The target was bacterial oligoribonuclease.

Target sequence: MGTNLTWVDLEMTGLNPDTMVILEIATVVTDANLNVIAEGPHLAINYPEEVLDRMEQWSRTHHQESGLLDRVRASKCNCAQAEQATLKFVASHFKKGESPLCGNSVWQDRRFLARHMPLLEDYLHYRIIDVSSIKELAKRWYPGFPPYQKKKEHLALNDIRESIEELKYFRKNIFIQS

Starting minibinder sequence: MTEEEAQEIINYMKDKFTLEMLEEFDAHTDEEMWMQMGEGLEDFIDDELLLDRNEDELRKLSREYIREQLNQ

Here is the predicted structure of the unmutated complex.
Amino acid sequence: MGTNLTWVDLEMTGLNPDTMVILEIATVVTDANLNVIAEGPHLAINYPEEVLDRMEQWSRTHHQESGLLDRVRASKCNCAQAEQATLKFVASHFKKGESPLCGNSVWQDRRFLARHMPLLEDYLHYRIIDVSSIKELAKRWYPGFPPYQKKKEHLALNDIRESIEELKYFRKNIFIQS
Amino acid sequence: MTEEEAQEIINYMKDKFTLEMLEEFDAHTDEEMWMQMGEGLEDFIDDELLLDRNEDELRKLSREYIREQLNQ
């Protein structure tokens, strides 16, 4: 019986999902041992300039420097289309409610999904696997344990890959081996 | 970290962050703040200071800096 996992990373215009929007979504499916099974959609989402004008200043600077704003402006994909493409990918690997949502600080991603991609959010199980929670426990239970050294790469899909590698790092070094 | 190392990090924040950014960070929880500030600070520490990172110390220093700049 498979226990495969859905990994999601979002880029947003800010932190409050009531006033901010999703600019980019990337999705990966792994097995329970964190081996990548499939890479799903990686989509920049287009919005009118008046929506982009509401972006928090930190987000604007970061997304301009990364090139994401250029991809957002060039994209022909709207949020509903990005949701539909992502949901089609996830549903090709899972029945409704079968996979938790996985990522790093992914509780924040879930808030945005609930507001802006409710069909995708509802398809995923309500539980999450949040690598940041494991990191918080590692800091408390293993003081002095060296942090995972993230690679400095510029692609959003790399953030998912880094989260997966970080969880592998914790599994190898602080979980009981079976 | 040493007092000298902390001052270099503070100088980085003075150069990088506007008061508008600091006001936004102040409205965030420590985790939300770090989701936005952390990569740049970690890159600076890794690449220019060549130091081992201590995230808890960095988060604390950053929160203190924000509060000082906003007179809180």
């Amino acid at each position: 019986m498979g226990t495969n996992l859905t990994w999601v990373d979002l880029e947003m215009t800010g932190l409050n999902p009531d006033t901010m929007v999703i600019l980019e979504i990337a999705t990966v499916v792994t097995d329970a041992n964190l081996n990548v099974i499939a890479e799903g959609p990686h989509l920049a989402i287009n919005y009118p300039e008046e929506v982009l004008d509401r972006m928090e200043q930190w987000s604007r600077t970061h997304h301009q420097e990364s090139g994401l704003l250029d991809r957002v402006r060039a994209s022909k994909c709207n949020c509903a289309q990005a949701e539909q493409a992502t949901l089609k990918f996830v549903a090709s690997h899972f029945k409704k409610g079968e996979s938790p949502l996985c990522g790093n600080s992914v509780w924040q991603d879930r808030r945005f999904l609930a507001r802006h991609m409710p069909l995708l959010e509802d398809y995923l199980h309500y539980r999450i696997i949040d690598v940041s929670s494991i990191k918080e426990l590692a800091k408390r239970w293993y003081p002095g344990f060296p942090p995972y050294q993230k690679k400095k790469e510029h692609l959003a899909l790399n953030d998912i890959r880094e989260s997966i590698e970080e969880l592998k790092y914790f599994r190898k070094n602080i979980f009981i081996q079976s | 970290m040493t007092e000298e190392e902390a001052q270099e990090i503070i100088n980085y924040m003075k150069d990088k962050f506007t008061l508008e950014m600091l006001e936004e960070f102040d409205a965030h929880t420590d985790e939300e703040m770090w989701m936005q500030m952390g990569e740049g600070l970690e890159d600076f520490i890794d690449d220019e200071l060549l130091l081992d990172r201590n995230e808890d110390e960095l988060r604390k220093l950053s929160r203190e800096y924000i509060r000082e700049q906003l007179n809180q």

All structures and effects on binding were computed, not measured, and reflect how a structure prediction model judged the interface.

## Mutant 1

Once F17V, E24R, E32T and R53K were introduced, the binder was predicted to hold the target more loosely. Neither it nor the starting sequence could be placed reliably on the target, so contacts offered no explanation. The starting sequence remained the working design.

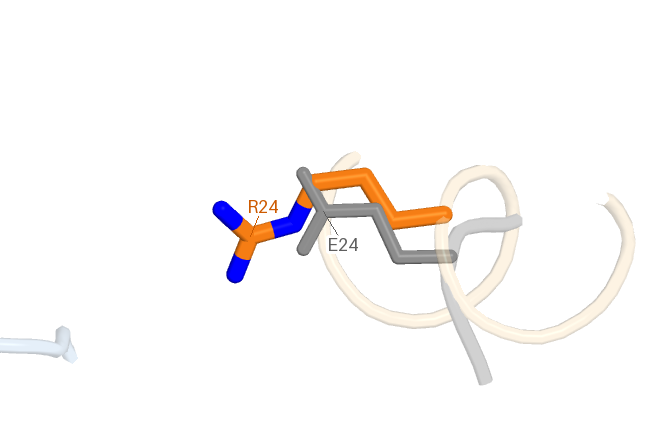
E24R, with the old binder laid onto the new pose, the old side chain gray and the new one orange; target residues, blue elsewhere, are too distant to be drawn. The close-ups each come from a single predicted structure, whose polar contacts are dashed; the text follows the consensus of the predictions, so the two can differ.

## Mutant 2

The binder with M21E and Q36R was a weaker predicted hit than the working design. These swaps added charges to helices 2 and 3, but the binding mode stayed uncertain, and both were dropped.

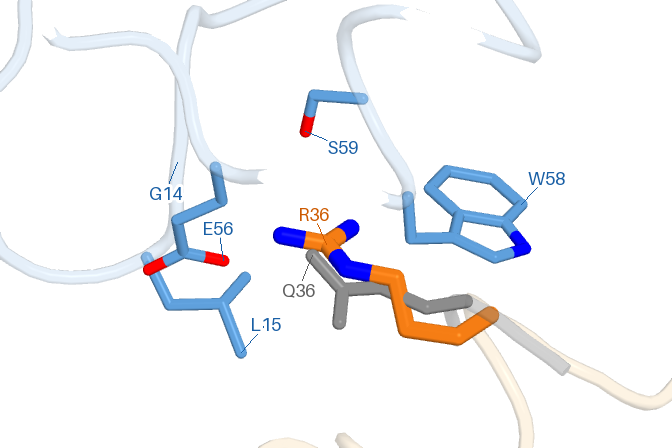
Q36R beside target L15, E56, W58 and S59.

## Mutant 3

The outcome of Q36Y and G40S was a large gain in predicted binding. A well-defined complex now emerged. On binder helix 3, Y36 lay against target L15, E56 and W58, with a hydrogen bond to E56 and a backbone hydrogen bond to W58. One turn along, binder S40 also hydrogen-bonded to target W58.

Tyrosine combines a broad ring with a polar tip, which plausibly suited this mixed nonpolar and acidic patch. Serine offers a hydroxyl that glycine lacks while taking little room. Their contributions could not be separated, and both entered the working design.

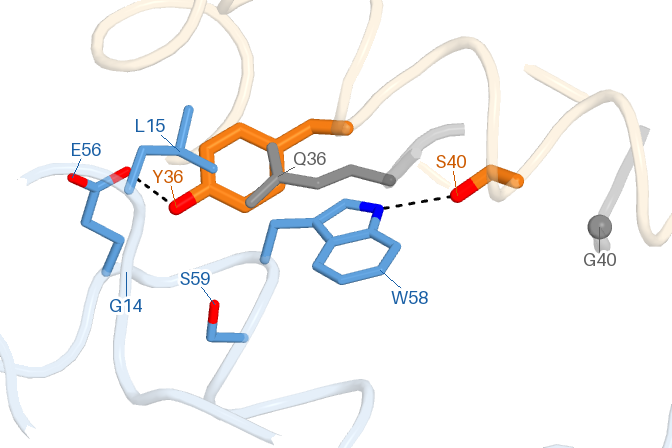
Q36Y and G40S with target L15, E56, W58 and S59.

## Mutant 4

With E39K and R53H in place, the binder was expected to bind far more loosely. Binder E39 had rested against target W58, while R53 on helix 4 had only grazed target G144. The mutant had no dependable placement. Reversing a charge beside the tryptophan seemed the likelier cause, although neither swap was tested alone. Neither was kept.

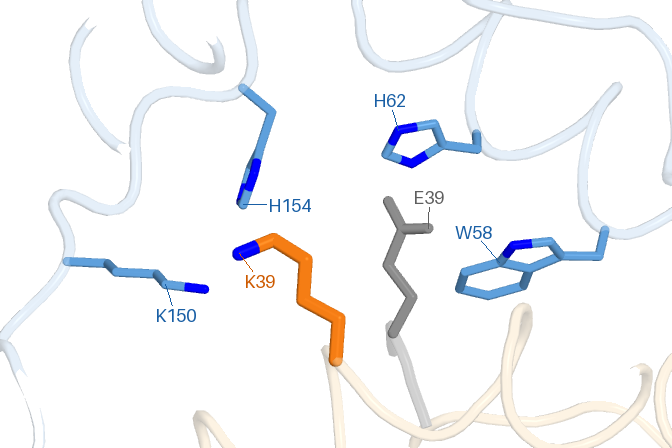
E39K with target W58, H62, K150 and H154.

## Mutant 5

The binder carrying M21I, H28Y, Y36G and L50W was a much weaker predicted hit. Binder G36 hardly reached target W58, giving up the tyrosine's packing and hydrogen bonds, and binder E39 and S40 lost their contacts with W58 too. Binder I21 still met target Q57 and W58 but no longer T61, and position 50 had no lasting contact before or after.

Binder Y28 kept the histidine's hydrogen bond to target E56 and added contacts with L15 and W58. A ring supplied from this loop apparently could not offset the losses along helix 3. All four swaps were discarded.

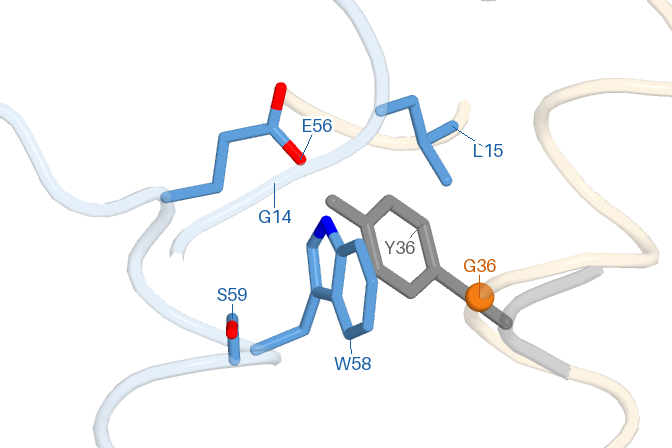
Y36G beside target L15, E56, W58 and S59.

## Mutant 6

The computed outcome of F17M, F25N, E32D and M35Y was a large loss of binding. Binder F25 had leaned on target W58, which F17 only brushed. Binder E32 and M35 had covered target L15, with M35 also reaching Q108. The mutant lacked a clear binding mode, perhaps because it removed two rings near the tryptophan while altering the fit around the leucine. The working design stood.

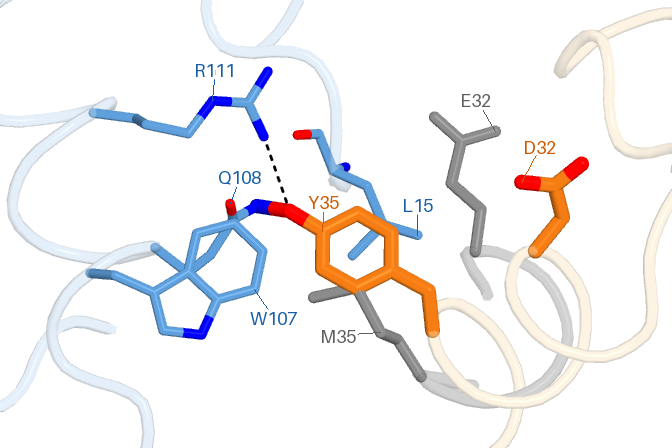
M35Y and E32D with target L15, W107, Q108 and R111.

## Mutant 7

Once T18H and D46N were made, modelled binding was far looser. Both sat in binder loops, where T18 had skimmed target Q57 and D46 had formed a backbone hydrogen bond with target Q149. Such modest contacts did not explain why the complex became uncertain. The pair was dropped.

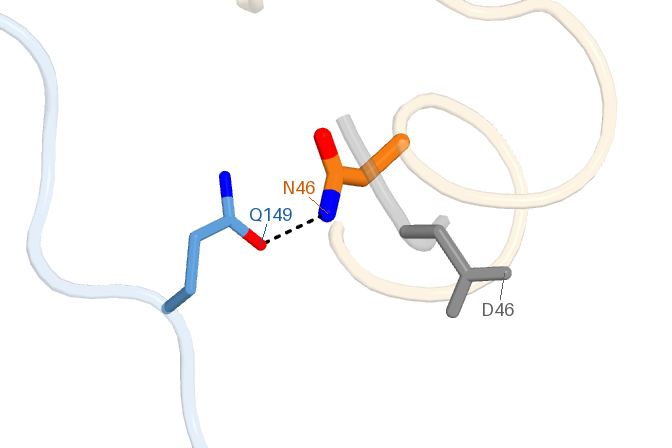
D46N beside target Q149.

## Mutant 8

The binder with F17Y, Y36R, S40G and R53E was predicted to be a far weaker hit. Binder positions 17 and 53 had made only glancing contacts, whereas Y36 and S40 had both bonded to target W58. Removing the pair that first defined the complex probably explained why it could no longer be placed with confidence. Nothing was carried forward.

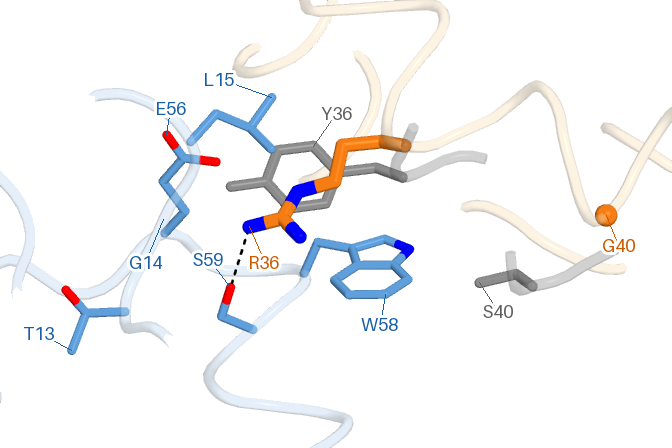
Y36R and S40G with target L15, E56, W58 and S59.

## Mutant 9

The outcome of F25Y and E48W was a steep fall in predicted binding. On binder helix 4, E48 had lain along target P147 and Q149 and formed a salt bridge with K152, which tryptophan cannot do. F25Y added a hydroxyl to a ring touching target W58. Either swap could have unsettled the complex, which became poorly defined, and both were rejected.

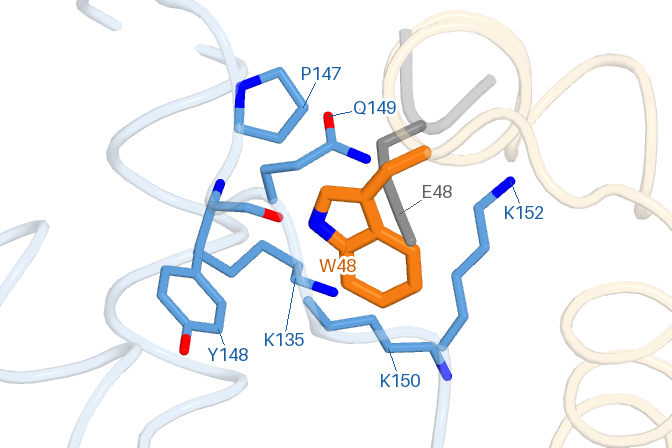
E48W with target K135, P147, Q149 and K152.

## Mutant 10

With T18H, Y36M, E39L and R53H, the binder was expected to hold the target much more loosely. Binder Y36 and E39 had both pressed against target W58, while positions 18 and 53 were peripheral. Methionine is nonpolar but lacks tyrosine's ring and hydroxyl, so hydrophobicity alone may have been insufficient here. No reliable complex remained to check that idea, and the working design was unchanged.

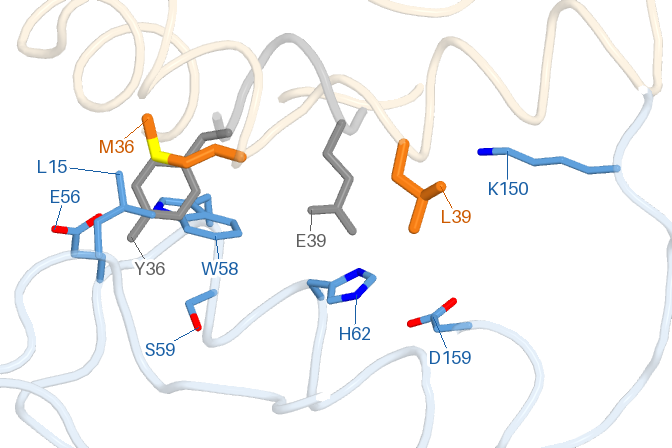
Y36M and E39L with target L15, E56, W58 and H62.

## Mutant 11

The binder bearing E24S and D43Y was a far weaker computed hit. Binder E24 had sat near the like charge of target E56, yet it also touched E56 and Q57 and hydrogen-bonded to the Q57 backbone. Binder D43 had contacted and hydrogen-bonded to target H154. Serine may have been too short or tyrosine too bulky, but the mutant's position was too uncertain to tell. Neither swap was retained.

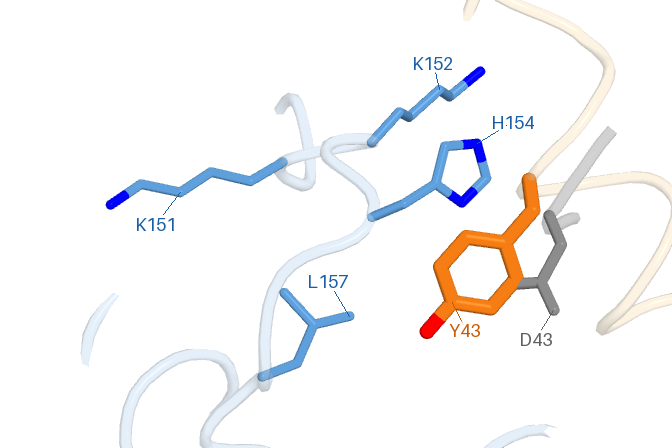
D43Y with target K151, K152, H154 and L157.

## Mutant 12

The outcome of D52Q was a gain in predicted binding. On binder helix 4, Q52 preserved the packing against target K139 and P147 but gave up the aspartate's salt bridge with K135. Binder E48 now paired with that lysine and gained a backbone hydrogen bond to target Q149, while binder I45 lost one to target K152.

This lone swap earned the credit and joined the working design. Removing one acid may have freed the lysine for a better-placed neighbour, a reminder that losing a salt bridge need not be costly.

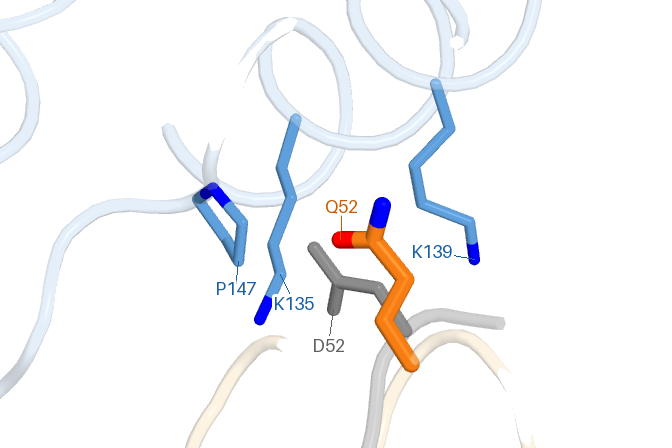
D52Q with target K135, K139 and P147.

## Mutant 13

Once F17R, E32L, Y36K and E39K were introduced, predicted binding became far looser. Binder E32, Y36 and E39 had together covered target L15 and W58, with F17 at the fringe. Three new positive charges near this nonpolar surface, along with loss of the tyrosine, probably suited it poorly. No convincing complex formed, and the swaps were set aside.

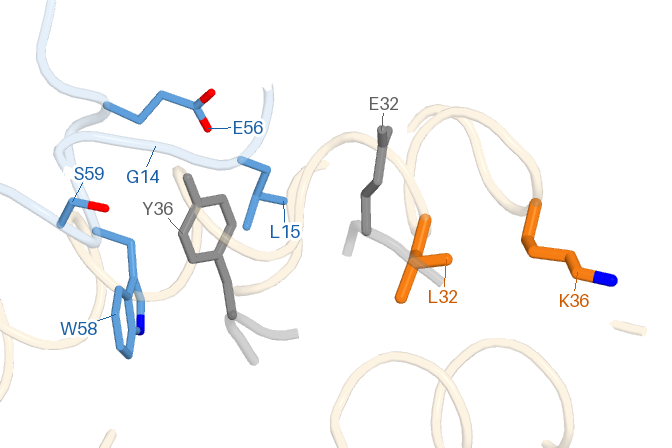
Y36K and E32L, laid onto the earlier design's pose, with target L15, E56, W58 and S59.

## Mutant 14

The binder with K16E, M21I, D43H and L49F was modelled as a much weaker hit. On binder helix 1, K16 had formed a salt bridge with target E65, which a glutamate would tend to repel. The other swaps reshaped side chains that had met the target: binder M21 at Q57, W58 and T61, binder D43 at H154, and binder L49 at P147. Without a trustworthy structure, blame could not be divided. All four were dropped.

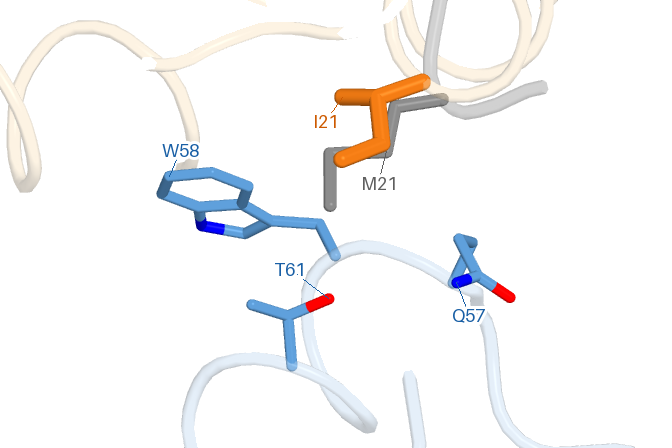
M21I with target Q57, W58 and T61.

## Mutant 15

The predicted outcome of K16R, H28F, R53E and Y65F was a gain in binding. Binder R16 maintained the salt bridge with target E65, and F28 packed against target E56 where histidine had hydrogen-bonded. Binder positions 53 and 65 had no persistent target contact before or after.

Elsewhere, binder Y36 gained a hydrogen bond to target S59, and binder E24 no longer held its charge close to target E56. These shifts may have outweighed the lost contacts of binder E20 with target Q57 and binder E48 with target K135. All four swaps were kept, with no single one credited.

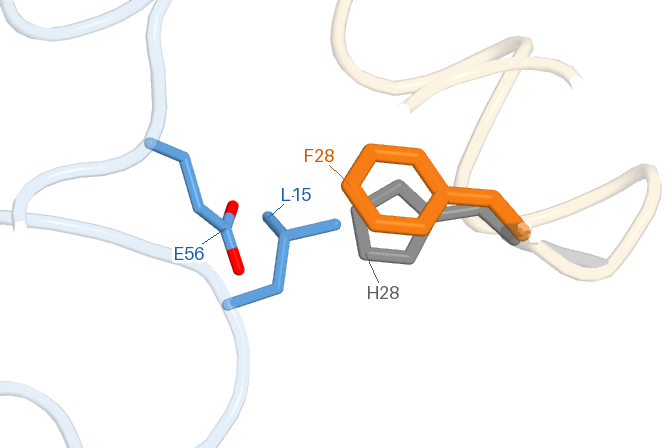
H28F beside target L15 and E56.

## Mutant 16

With S40Y and E42Y in helix 3, the binder was predicted to bind much more loosely. Binder S40 had hydrogen-bonded to target W58, and binder E42 had made a backbone hydrogen bond to target K152. A large ring at position 40 may have crowded the tryptophan, though the mutant's placement was unresolved. The working design stayed as it was.

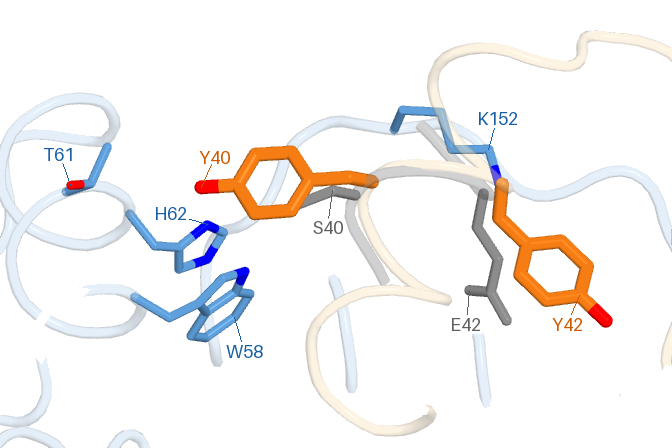
S40Y and E42Y with target W58, T61, H62 and K152.

## Mutant 17

The binder with L50F and I66V was a stronger predicted hit than the working design. Neither helix 4 position touched the target consistently, before or after. However, binder F17 settled against target W58, binder E20 returned to target Q57, and binder E48 regained its salt bridge with target K135, while binder M35 left target Q108. The benefit was presumably indirect, perhaps through repacking within the binder. Both swaps were kept.

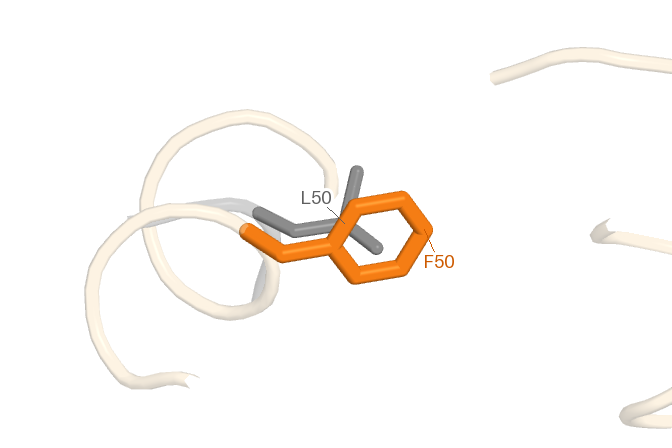
L50F, with no target residue near enough to be drawn.

## What the predictions favored

Mutant 17 was the best design overall, with a confidently modelled interface and far better predicted binding than the start. It carried K16R, H28F, Q36Y, G40S, L50F, D52Q, R53E, Y65F and I66V.

Final sequence: MTEEEAQEIINYMKDRFTLEMLEEFDAFTDEEMWMYMGESLEDFIDDELFLQENEDELRKLSREFVREQLNQ

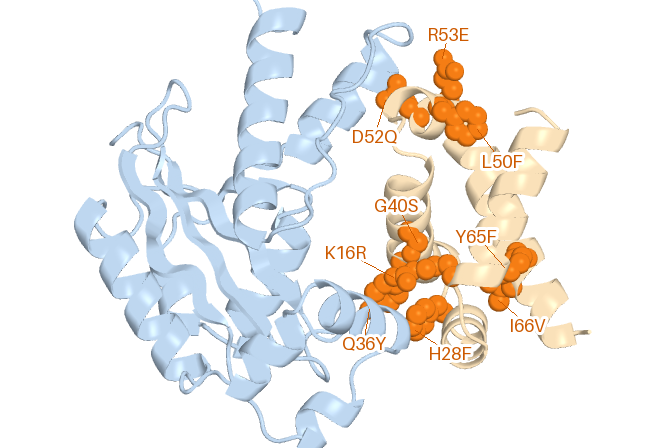
The final complex, with the target pale blue, the binder pale orange and side chains that differ from the start as orange spheres.

The predictions favored a binder that surrounded target W58 and covered nearby L15, E56 and Q57. At the centre were an aromatic hydrogen-bond donor at binder position 36 and a small polar side chain at 40. Nonpolar F17, M21, F25, F28 and M35 supported them, and the binder's glutamates at 20, 24, 32 and 39 also supplied packing. A positive charge at binder position 16 complemented target E65.

At a second patch, the predictions favored an acid at binder position 48 for target K135, with leucine at 49 and neutral glutamine at 52 against target P147. Binder D46 bonded to target Q149, and binder E55 paired with target K139.

The models disfavored mutants that replaced binder Y36, put bulky rings at 40, 43 or 48, or reversed the charge at 16 or 39. Those swaps always came with others, so each warning remained an inference. Once the interface had formed, predicted gains came from keeping the core around target W58 and making modest changes at its edges and away from the contact surface.